Target, a peptidase A4 family protein from Alicyclobacillaceae: MADFLGFRNTCSSSNTYSATWIGIDGFTNHQLIQVGTAQNNVNGQPQYFAWWEVLPAPEVPLDTTQYPVVAGDQIEAKIAKQANGSWTITLNNQTQRWSFEQKEIDYLGPQTSVEWIEEAPTLNGELTTLADYGMVTFHSLLVNDQNPHLTPSEAGVLIQSGQWVSTPSTPSTRGDAFSVHYGDTPPSPPENPKNM
Starting binder, a nanobody (VHH): QVQLQESGGGLVQAGGSLRLSCAVSGSTIRDATLDWYRQAPGKQRELVASLSVDGIANYADSVKGRFTITRDNAKNTVYLQMNSLKPEDTAVYYCHASYRRSPRPSDFDHYWGQGTQVTVSS

Predicted structure:
Amino acid sequence: MADFLGFRNTCSSSNTYSATWIGIDGFTNHQLIQVGTAQNNVNGQPQYFAWWEVLPAPEVPLDTTQYPVVAGDQIEAKIAKQANGSWTITLNNQTQRWSFEQKEIDYLGPQTSVEWIEEAPTLNGELTTLADYGMVTFHSLLVNDQNPHLTPSEAGVLIQSGQWVSTPSTPSTRGDAFSVHYGDTPPSPPENPKNM
Amino acid sequence: QVQLQESGGGLVQAGGSLRLSCAVSGSTIRDATLDWYRQAPGKQRELVASLSVDGIANYADSVKGRFTITRDNAKNTVYLQMNSLKPEDTAVYYCHASYRRSPRPSDFDHYWGQGTQVTVSS
């Protein structure tokens, strides 16, 4: 039968992993609250799912029957501190038409950074090989309901075995969007999500 | 190899005090974020107190004003002073340390102690 899953990492027999997430903290401290999706290739099979995590507790994956994720999905994610001091994580898959909310999260981080990340995650203390996720666009970015005004100096590049394997665009002209591309070629900045 | 060993737990009357200690071997606590967690039977483990590398302490609302986290870098030991104890504080208390592995915000090593029982009787 034709393998509609014929796209795969060309590293012989190794599994590959990709995590797309938003988060608070982790750069200048050891606290981290995050929510996102995973795009993995495990034993030749693609695995896509949503998850959230508050370090040092392990990742909490969302049930894929109830909360499916498919390549190309449009996802809105939010991490918010509530008036009562607890935290809420919200994830809306606008393509698959589901919403997820985790309330009453107990998080004590100092809130010194915010981030939008495409990465090869660490599994069992070892950095994984990055899956070919294609391209991801982070857009309509807000911090405390304000445009973060991203600059190029805030960008990072993922390097594995001496090669650039995940490369960000420069930010959009508004400073509230950027794209990340698998490989060493940066994509064009996403300048027109809403007729900018 | 980083190892954490808690001590100082036990049985105490409500309103009393205990001081928990966590001795760390295998790495200096100067480079770690140090936390205390607790877990009561049938409940999820919860963060009680956190002390950052730069010395900033944060506390769960349920213990704020009653508990104090400190460290002694020379003894490589972190402490939890628990005052005005309530029966609700009954739990196994765990020491936790995290160490940064790289500049990436998700890249930490985590180490746990085996826990010490605190029982507060009414």
């Amino acid at each position: 039968m034709a393998d509609f899953l014929g796209f795969r990492n060309t590293c012989s027999s190794s599994n590959t992993y990709s995590a797309t997430w938003i988060g608070i903290d982790g750069f200048t401290n050891h606290q981290l609250i995050q929510v996102g999706t995973a795009q993995n290739n495990v034993n030749g099979q693609p695995q896509y799912f949503a998850w959230w995590e508050v370090l040092p507790a392990p990742e909490v994956p969302l049930d894929t029957t109830q909360y499916p994720v498919v390549a190309g999905d449009q996802i809105e994610a939010k991490i918010a501190k509530q008036a009562n001091g607890s935290w809420t994580i919200t994830l809306n898959n606008q393509t698959q038409r589901w919403s997820f909310e985790q309330k009453e999260i107990d998080y004590l981080g100092p809130q010194t950074s915010v981030e939008w990340i495409e990465e090869a995650p660490t599994l069992n203390g070892e950095l994984t090989t990055l899956a070919d996720y294609g391209m991801v666009t982070f857009h309509s970015l807000l911090v405390n309901d304000q445009n973060p005004h991203l600059t190029p100096s805030e960008a990072g590049v993922l390097i594995q075995s001496g090669q650039w394997v995940s490369t960000p665009s420069t930010p959009s002209t508004r400073g509230d969007a950027f794209s990340v591309h698998y490989g060493d070629t940066p994509p064009s900045p996403p300048e027109n999500p809403k007729n900018m | 190899q980083v190892q954490l060993q808690e001590s100082g737990g036990g049985l105490v009357q409500a309103g009393g005090s205990l001081r928990l200690s966590c001795a760390v071997s295998g790495s200096t606590i100067r480079d770690a974020t140090l936390d205390w967690y607790r877990q009561a039977p049938g409940k999820q483990r919860e963060l009680v107190a956190s002390l950052s590398v730069d010395g900033i302490a944060n506390y769960a609302d349920s213990v704020k004003g009653r508990f104090t986290i400190t460290r002694d870098n020379a003894k490589n030991t972190v402490y939890l002073q628990m005052n005005s104890l309530k029966p609700e504080d009954t739990a196994v208390y765990y020491c936790h340390a995290s160490y940064r592995r790289s500049p990436r915000p998700s890249d930490f090593d985590h180490y746990w102690g085996q826990g010490t029982q605190v029982t507060v009787s009414s």

The site on the target combined a polar loop, Asp25 to Gln31, with a greasier floor that included Trp21 and Leu55. Pro56 lay at one edge, Leu108 and Pro110 at another, and the acidic Glu115 and Glu119 nearby. In the starting model, binder Arg100 reached the loop, Arg104 paired with Glu119, and Pro105 sat over Trp21, Gly26 and Phe27. Numbering simply counts along each chain, without an antibody scheme. Every structure and every verdict on binding here was computed; none was measured in an experiment. Each mutant was built on the current lead, the best design so far, and replaced it only if predicted to bind better.

The first mutant carried Y99K and S106P, both in CDR3. When its binding to the target was assessed, it was predicted to bind less strongly than the starting design, which stayed the current lead. Tyr99 had only grazed target His30, while Ser106 had hydrogen-bonded to Glu119. The mutant could not be placed reliably, so its new contacts are unknown. Proline's rigid ring may have suited this stretch of CDR3 poorly, though Y99K could equally have contributed.

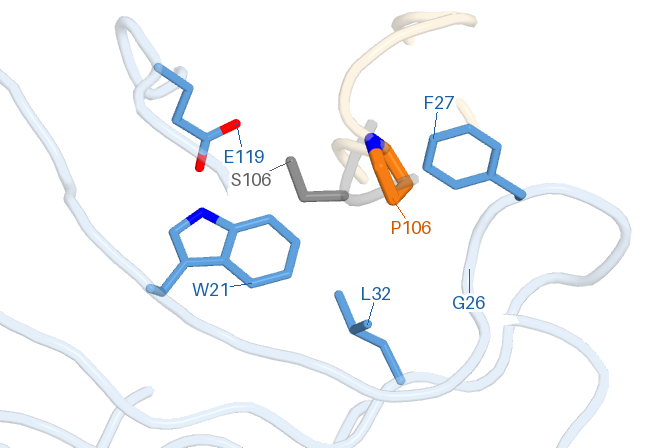
Close-up of S106P, with the old side chain in gray, the new one in orange, and target residues Trp21, Gly26, Phe27, Leu32 and Glu119 in blue. Only one of the repeated predictions is pictured each time, with dashes for its possible hydrogen bonds; some don't hold up in repeat predictions, and the text doesn't count them.

Next came R104K and H110F, again in CDR3. On the matter of this pair, predicted binding improved, and both mutations entered the current lead. Lys104 kept the salt bridge with Glu119 and the side-chain hydrogen bond to the backbone of Ala120, but lost Arg104's bond to Thr122. His110 had rested on Pro56; Phe110 covered Leu55 as well. A nonpolar ring probably suits that greasy patch, though the two changes were not separated.

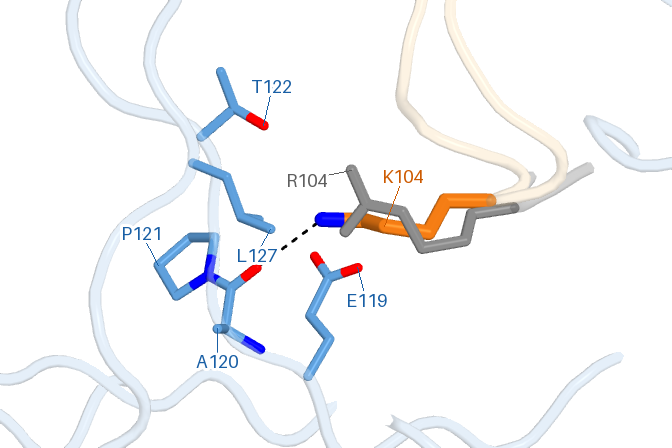
Close-up of R104K beside target residues Glu119, Ala120, Pro121, Thr122 and Leu127.

The following mutant combined T33D in CDR1 with S52T in CDR2. The call was better, by prediction, and both mutations were carried forward. Thr33 had bonded to and lain against His30. Asp33 touched Asn29 and His30, bonded through its side chain to Gln31 and the backbone of His30, and added a bond from its own backbone to His30. Thr52 gained contact with Asn29 and Pro110, where Ser52 had no steady partner. Nearby, Ile56 now met Pro110, and Asn58 met Leu108 and bonded to its backbone, while Ser98 lost its packing against His30. Aspartate's charged side chain probably suits this polar loop, but the credit belongs to the pair.

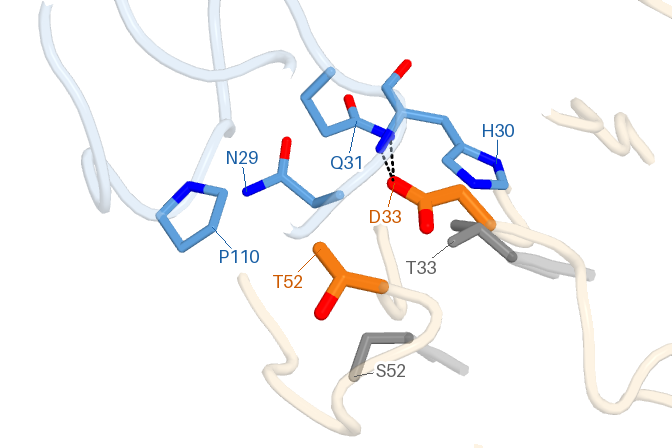
Close-up of T33D and S52T with target residues Asn29, His30, Gln31 and Pro110.

D54A in CDR2 was then paired with D107E in CDR3. With both in place, predicted binding fell sharply, and the current lead stood. Asp54 had only brushed Thr28, whereas Asp107 had lain against Thr122. No dependable placement emerged for the mutant. Glutamate keeps the charge but is longer, so a poor fit at 107 is possible; the contacts do not settle which change did the harm.

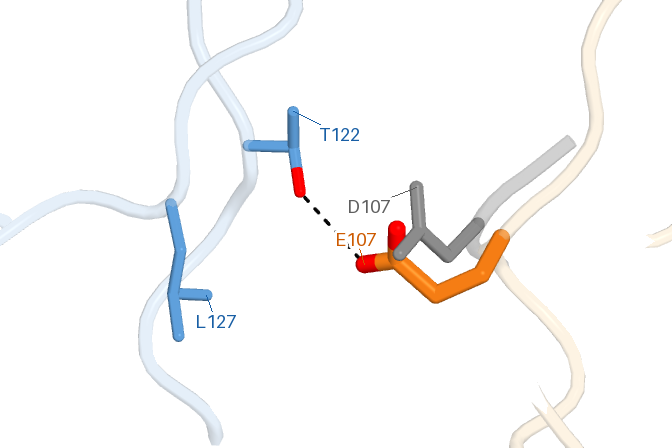
Close-up of D107E near target residues Thr122 and Leu127.

Another mutant joined D31E in CDR1 to F108Y in CDR3. Their combined effect on target engagement was a large predicted reduction relative to the current lead, which was kept. Asp31 had made only slight contact with His30, while Phe108 had nestled against Gly26, His30 and Leu55. The model gave no trustworthy position for the new side chains. Tyrosine's added hydroxyl may be unwelcome in a spot that is partly greasy, but D31E was changed at the same time.

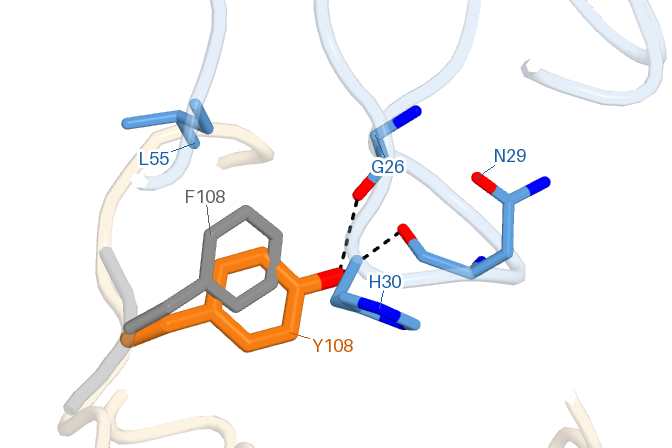
Close-up of F108Y with target residues Gly26, Asn29, His30 and Leu55.

D31L in CDR1 and K104Y in CDR3 were tested together. The pair was predicted to compromise affinity for the target severely, so neither was adopted. Asp31 was again a marginal contact of His30. Lys104 had more at stake: a salt bridge with Glu119, a bond to the backbone of Ala120, and packing against Leu127. The mutant's placement was too uncertain to show what replaced them. Tyrosine has no positive charge to offer Glu119, a likely part of the loss.

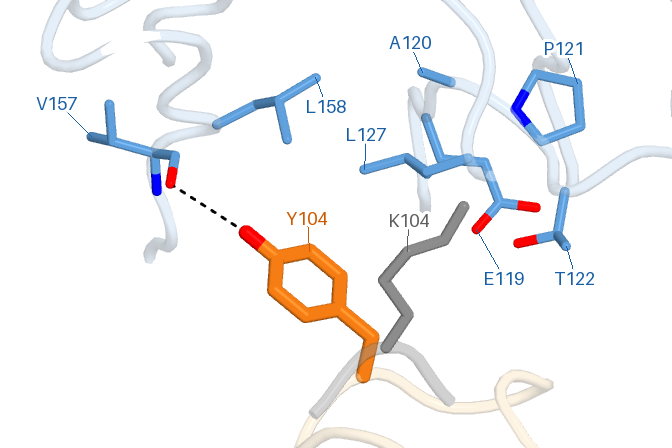
Close-up of K104Y with target residues Glu119, Ala120, Pro121, Thr122, Leu127, Val157 and Leu158.

H96Y and R100L both fell in CDR3. Assessed for binding to the target, this mutant was predicted to be far weaker than the current lead, which remained in place. His96 had lain on Pro56. Arg100 had leaned on His30 while its side chain bonded to the backbones of Gly26, Phe27 and Asn29. No reliable arrangement was found for the mutant. Leucine's nonpolar side chain cannot make those hydrogen bonds, which probably hurt, although H96Y may have mattered too.

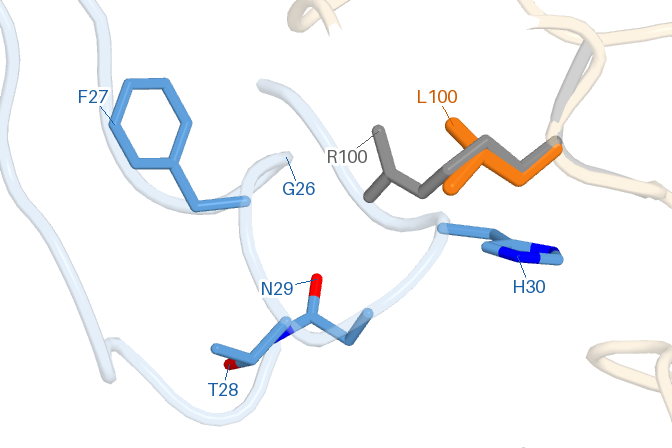
Close-up of R100L with target residues Gly26, Phe27, Thr28, Asn29 and His30.

The next mutant held N58Y in CDR2 and R100D in CDR3. On this pair, predicted binding suffered, and the current lead was unchanged. The whole binder shifted on the target. Tyr58 left Leu108 for Gln31 and Pro110, and Asp100 bonded to His30 instead of the three loop backbones. Ser98 regained packing on His30, and Ser106 bonded to the backbone of Gly26 and touched that residue, but Asp33 lost its contact with Asn29, its backbone bond to His30 and its bond to Gln31. Aspartate is shorter than arginine and opposite in charge, so it probably could not replace Arg100's reach.

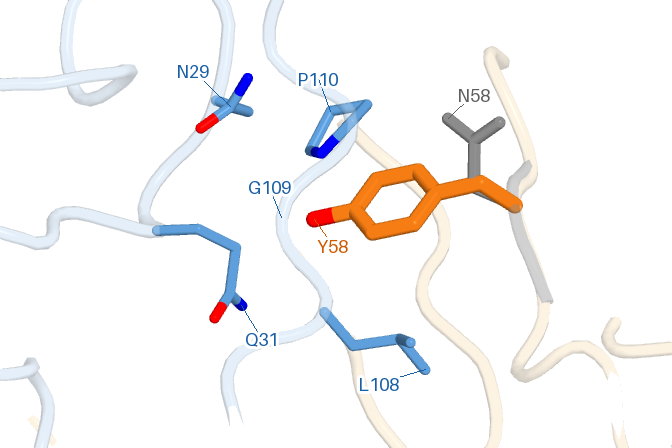
Close-up of N58Y, with the old binder laid onto the new pose, and target residues Asn29, Gln31, Leu108, Gly109 and Pro110.

P105L and S106G changed neighboring residues in CDR3. The call was better, again as a prediction, and both became part of the current lead. Pro105 had covered Trp21, Gly26 and Phe27; Leu105 kept all three and added Glu115 and Ile117. Gly106 gave up Ser106's hydrogen bond to Glu119 and sat only lightly near Leu32 and Leu55. Arg101 gained a side-chain bond to the backbone of Gly125, and Lys104 gained contact with Pro121. Leucine's larger nonpolar surface plausibly helped, but the effect of Gly106 cannot be separated from it.

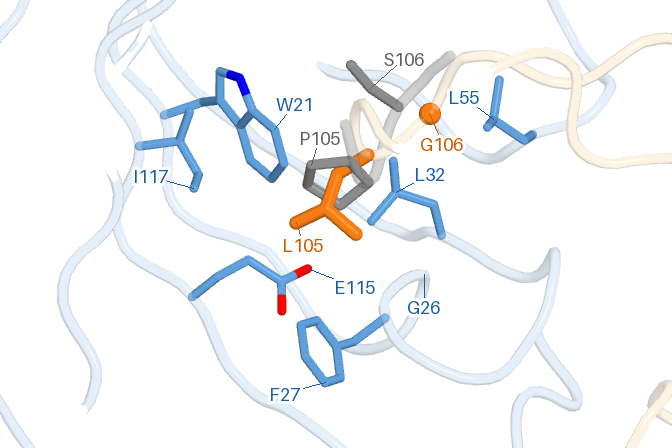
Close-up of P105L and S106G with target residues Trp21, Gly26, Phe27, Leu32, Leu55, Glu115 and Ile117.

T28S and R30S both lay in CDR1. With them in place, predicted binding stayed about level, and the current lead was retained without them. Neither the old nor the new side chains had a steady partner on the target. That distance probably explains why trimming them mattered so little.

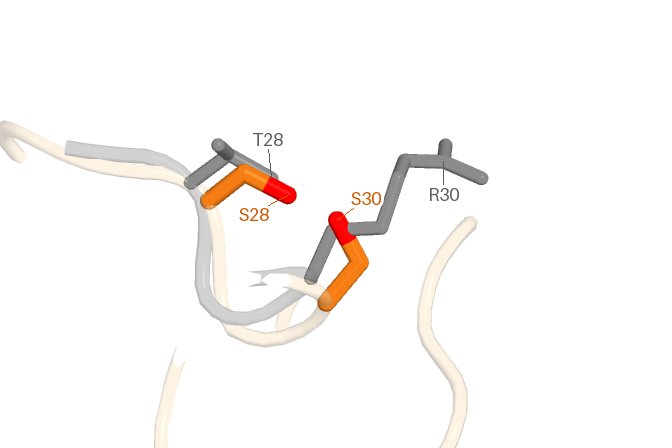
Close-up of T28S and R30S, where no target residue is close enough to be drawn.

V53T in CDR2 was combined with H96F in CDR3. The effect on target engagement was predicted to be a large reduction relative to the current lead, which stayed. Val53 had lightly met Thr28, Asn29 and His30; Thr53 grazed only Thr28. Phe96 still lay on Pro56, where Trp112 joined it. Elsewhere, Asp33 lost its backbone bond to His30 and its side-chain bond to Gln31, and Arg101 lost its bond to the backbone of Gly125. Those losses may account for the drop, but the contacts do not show which mutation caused them.

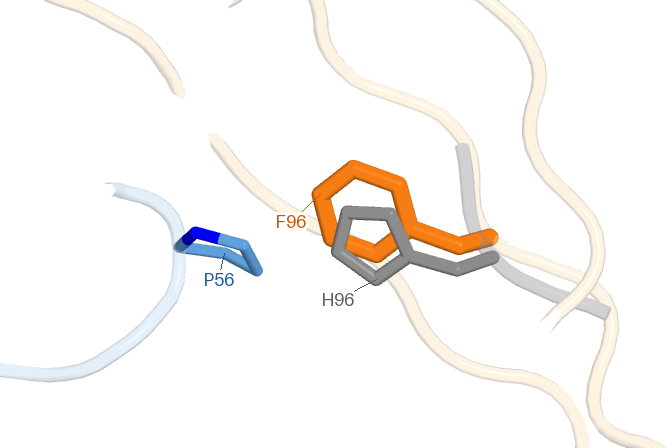
Close-up of H96F beside target residue Pro56.

T52S in CDR2 and L105F in CDR3 formed the next mutant. Together they were predicted to compromise affinity for the target badly, and the current lead held. Thr52 had touched Asn29 and Pro110, while Leu105 had covered Trp21, Gly26, Phe27, Glu115 and Ile117. The modelled placement was not dependable enough to read new contacts. Phenylalanine is bulkier than leucine and may not fit the same space, though T52S also changed a contact residue.

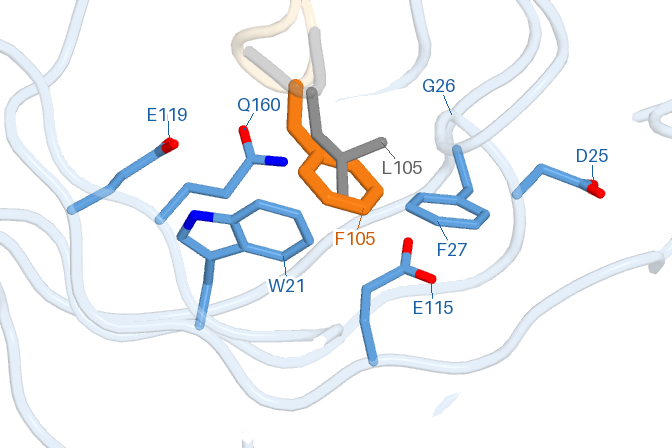
Close-up of L105F with target residues Trp21, Asp25, Gly26, Phe27, Glu115, Glu119 and Gln160.

D35R in CDR1 was tried with F110V in CDR3. In the binding assessment, the mutant was predicted to bind far less strongly than the current lead, which was kept. Asp35 had only skimmed Gln31, but Phe110 had rested on both Leu55 and Pro56. No placement could be trusted. Valine is smaller and lacks the aromatic ring, so it probably covers less of that patch; the charge reversal at 35 remains another possible cause.

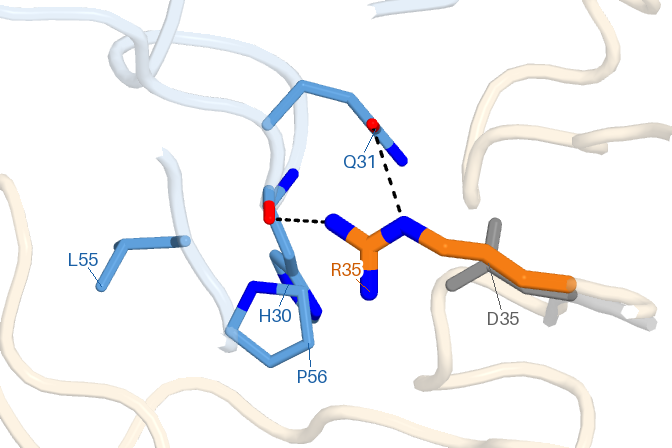
Close-up of D35R with target residues His30, Gln31, Leu55 and Pro56.

D33H in CDR1 was joined with K104V in CDR3. On this combination, binding was predicted to suffer greatly, and the current lead did not change. His33 kept a bond to Gln31 and lay against it and His30, but Asp33's bonds with His30 were gone. Val104 merely skimmed Glu119, losing the salt bridge, the bond to Ala120's backbone, and the packing on Pro121 and Leu127. Ser98 gained a bond to His30, while Thr52 and Ile56 lost their contacts. Valine's lack of charge beside Glu119 probably contributed.

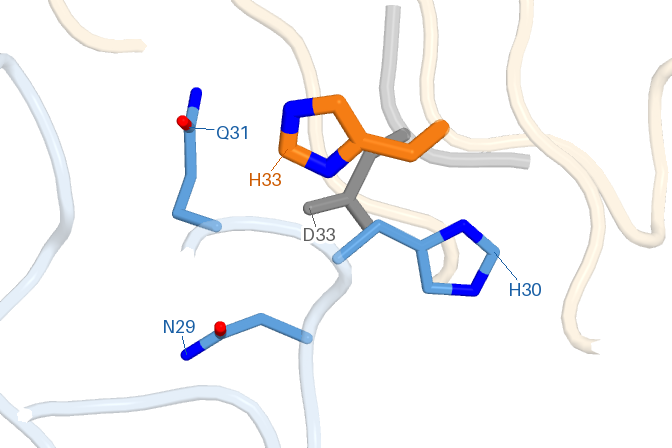
Close-up of D33H with target residues Asn29, His30 and Gln31.

D33T in CDR1, a return to the starting residue, came with R100N in CDR3. The call was far worse, in prediction, so the current lead kept Asp33 and Arg100. Those residues had supplied much of the bonding to the Gly26 to Gln31 loop. The mutant had no dependable placement. Asparagine is polar but shorter than arginine and uncharged, so it probably cannot make the same set of contacts; the part played by D33T is unresolved.

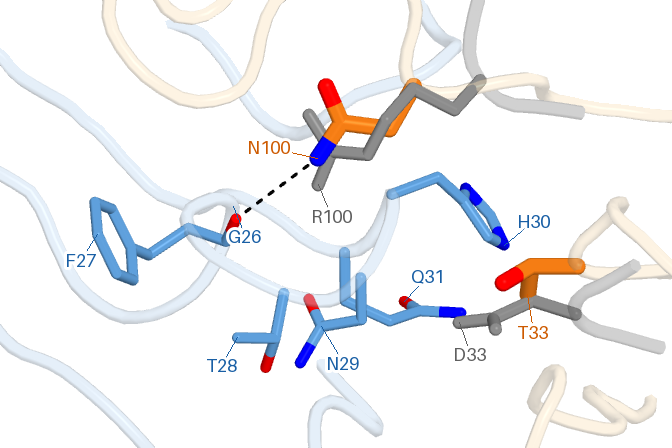
Close-up of R100N and D33T with target residues Gly26, Phe27, Thr28, Asn29, His30 and Gln31.

I56V in CDR2 was paired with R100Q in CDR3. With both in place, predicted binding fell, and neither was adopted. Val56 still lay against Pro110, as Ile56 had. Gln100 only skimmed His30, without Arg100's bonds to the backbones of Gly26, Phe27 and Asn29, and Arg101 lost its bond to Gly125's backbone. Glutamine's shorter, uncharged side chain is the likelier weakness, since the contact at 56 survived.

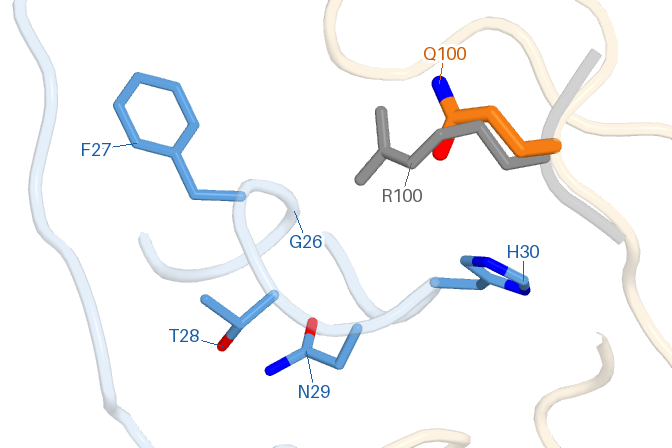
Close-up of R100Q with target residues Gly26, Phe27, Thr28, Asn29 and His30.

That was the last mutant. The best design overall was therefore the lead that carried T33D, S52T, R104K, P105L, S106G and H110F. It was predicted to bind far better than the starting design, with moderate confidence in its modelled interface.

Final design: QVQLQESGGGLVQAGGSLRLSCAVSGSTIRDADLDWYRQAPGKQRELVASLTVDGIANYADSVKGRFTITRDNAKNTVYLQMNSLKPEDTAVYYCHASYRRSPKLGDFDFYWGQGTQVTVSS

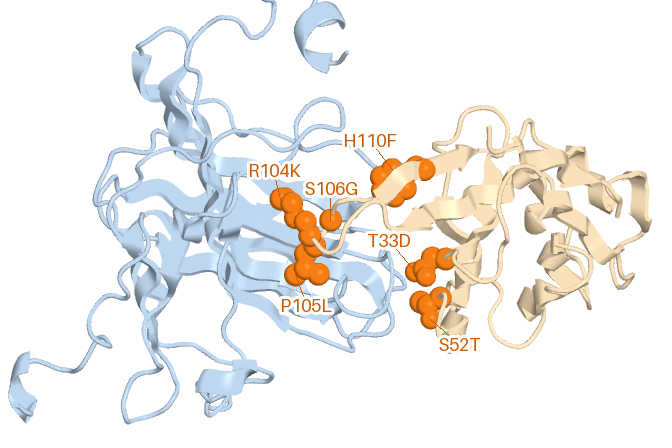
The whole final complex, with the target in pale blue, the binder in pale orange, and the side chains that differ from the start shown as orange spheres.

For this target, the predictions favor a long, positively charged arginine at binder position 100, facing the backbone of the Gly26 to Asn29 loop. Leucine, aspartate, asparagine and glutamine there all appeared in weaker mutants, each with a partner mutation. Position 104 seems to want a positive charge for Glu119: lysine served in the best design, while tyrosine and valine came with large predicted losses. Aspartate at 33 suits the polar His30 and Gln31 region better than threonine or histidine, as far as paired changes can show.

The greasy parts call for shape as well as nonpolar surface. Leucine at 105 was favored over proline and phenylalanine, and phenylalanine at 110 over histidine and valine. Keeping Phe108 and His96 is the safer choice, though their replacements were never tested alone. At 106, glycine was accepted and proline was not, so the hydrogen bond from serine to Glu119 appears dispensable. Threonine at 52 is a reasonable supporting contact near Pro110. What to avoid, then, is removing the charge at 104, shortening the side chain at 100, or adding bulk at 105.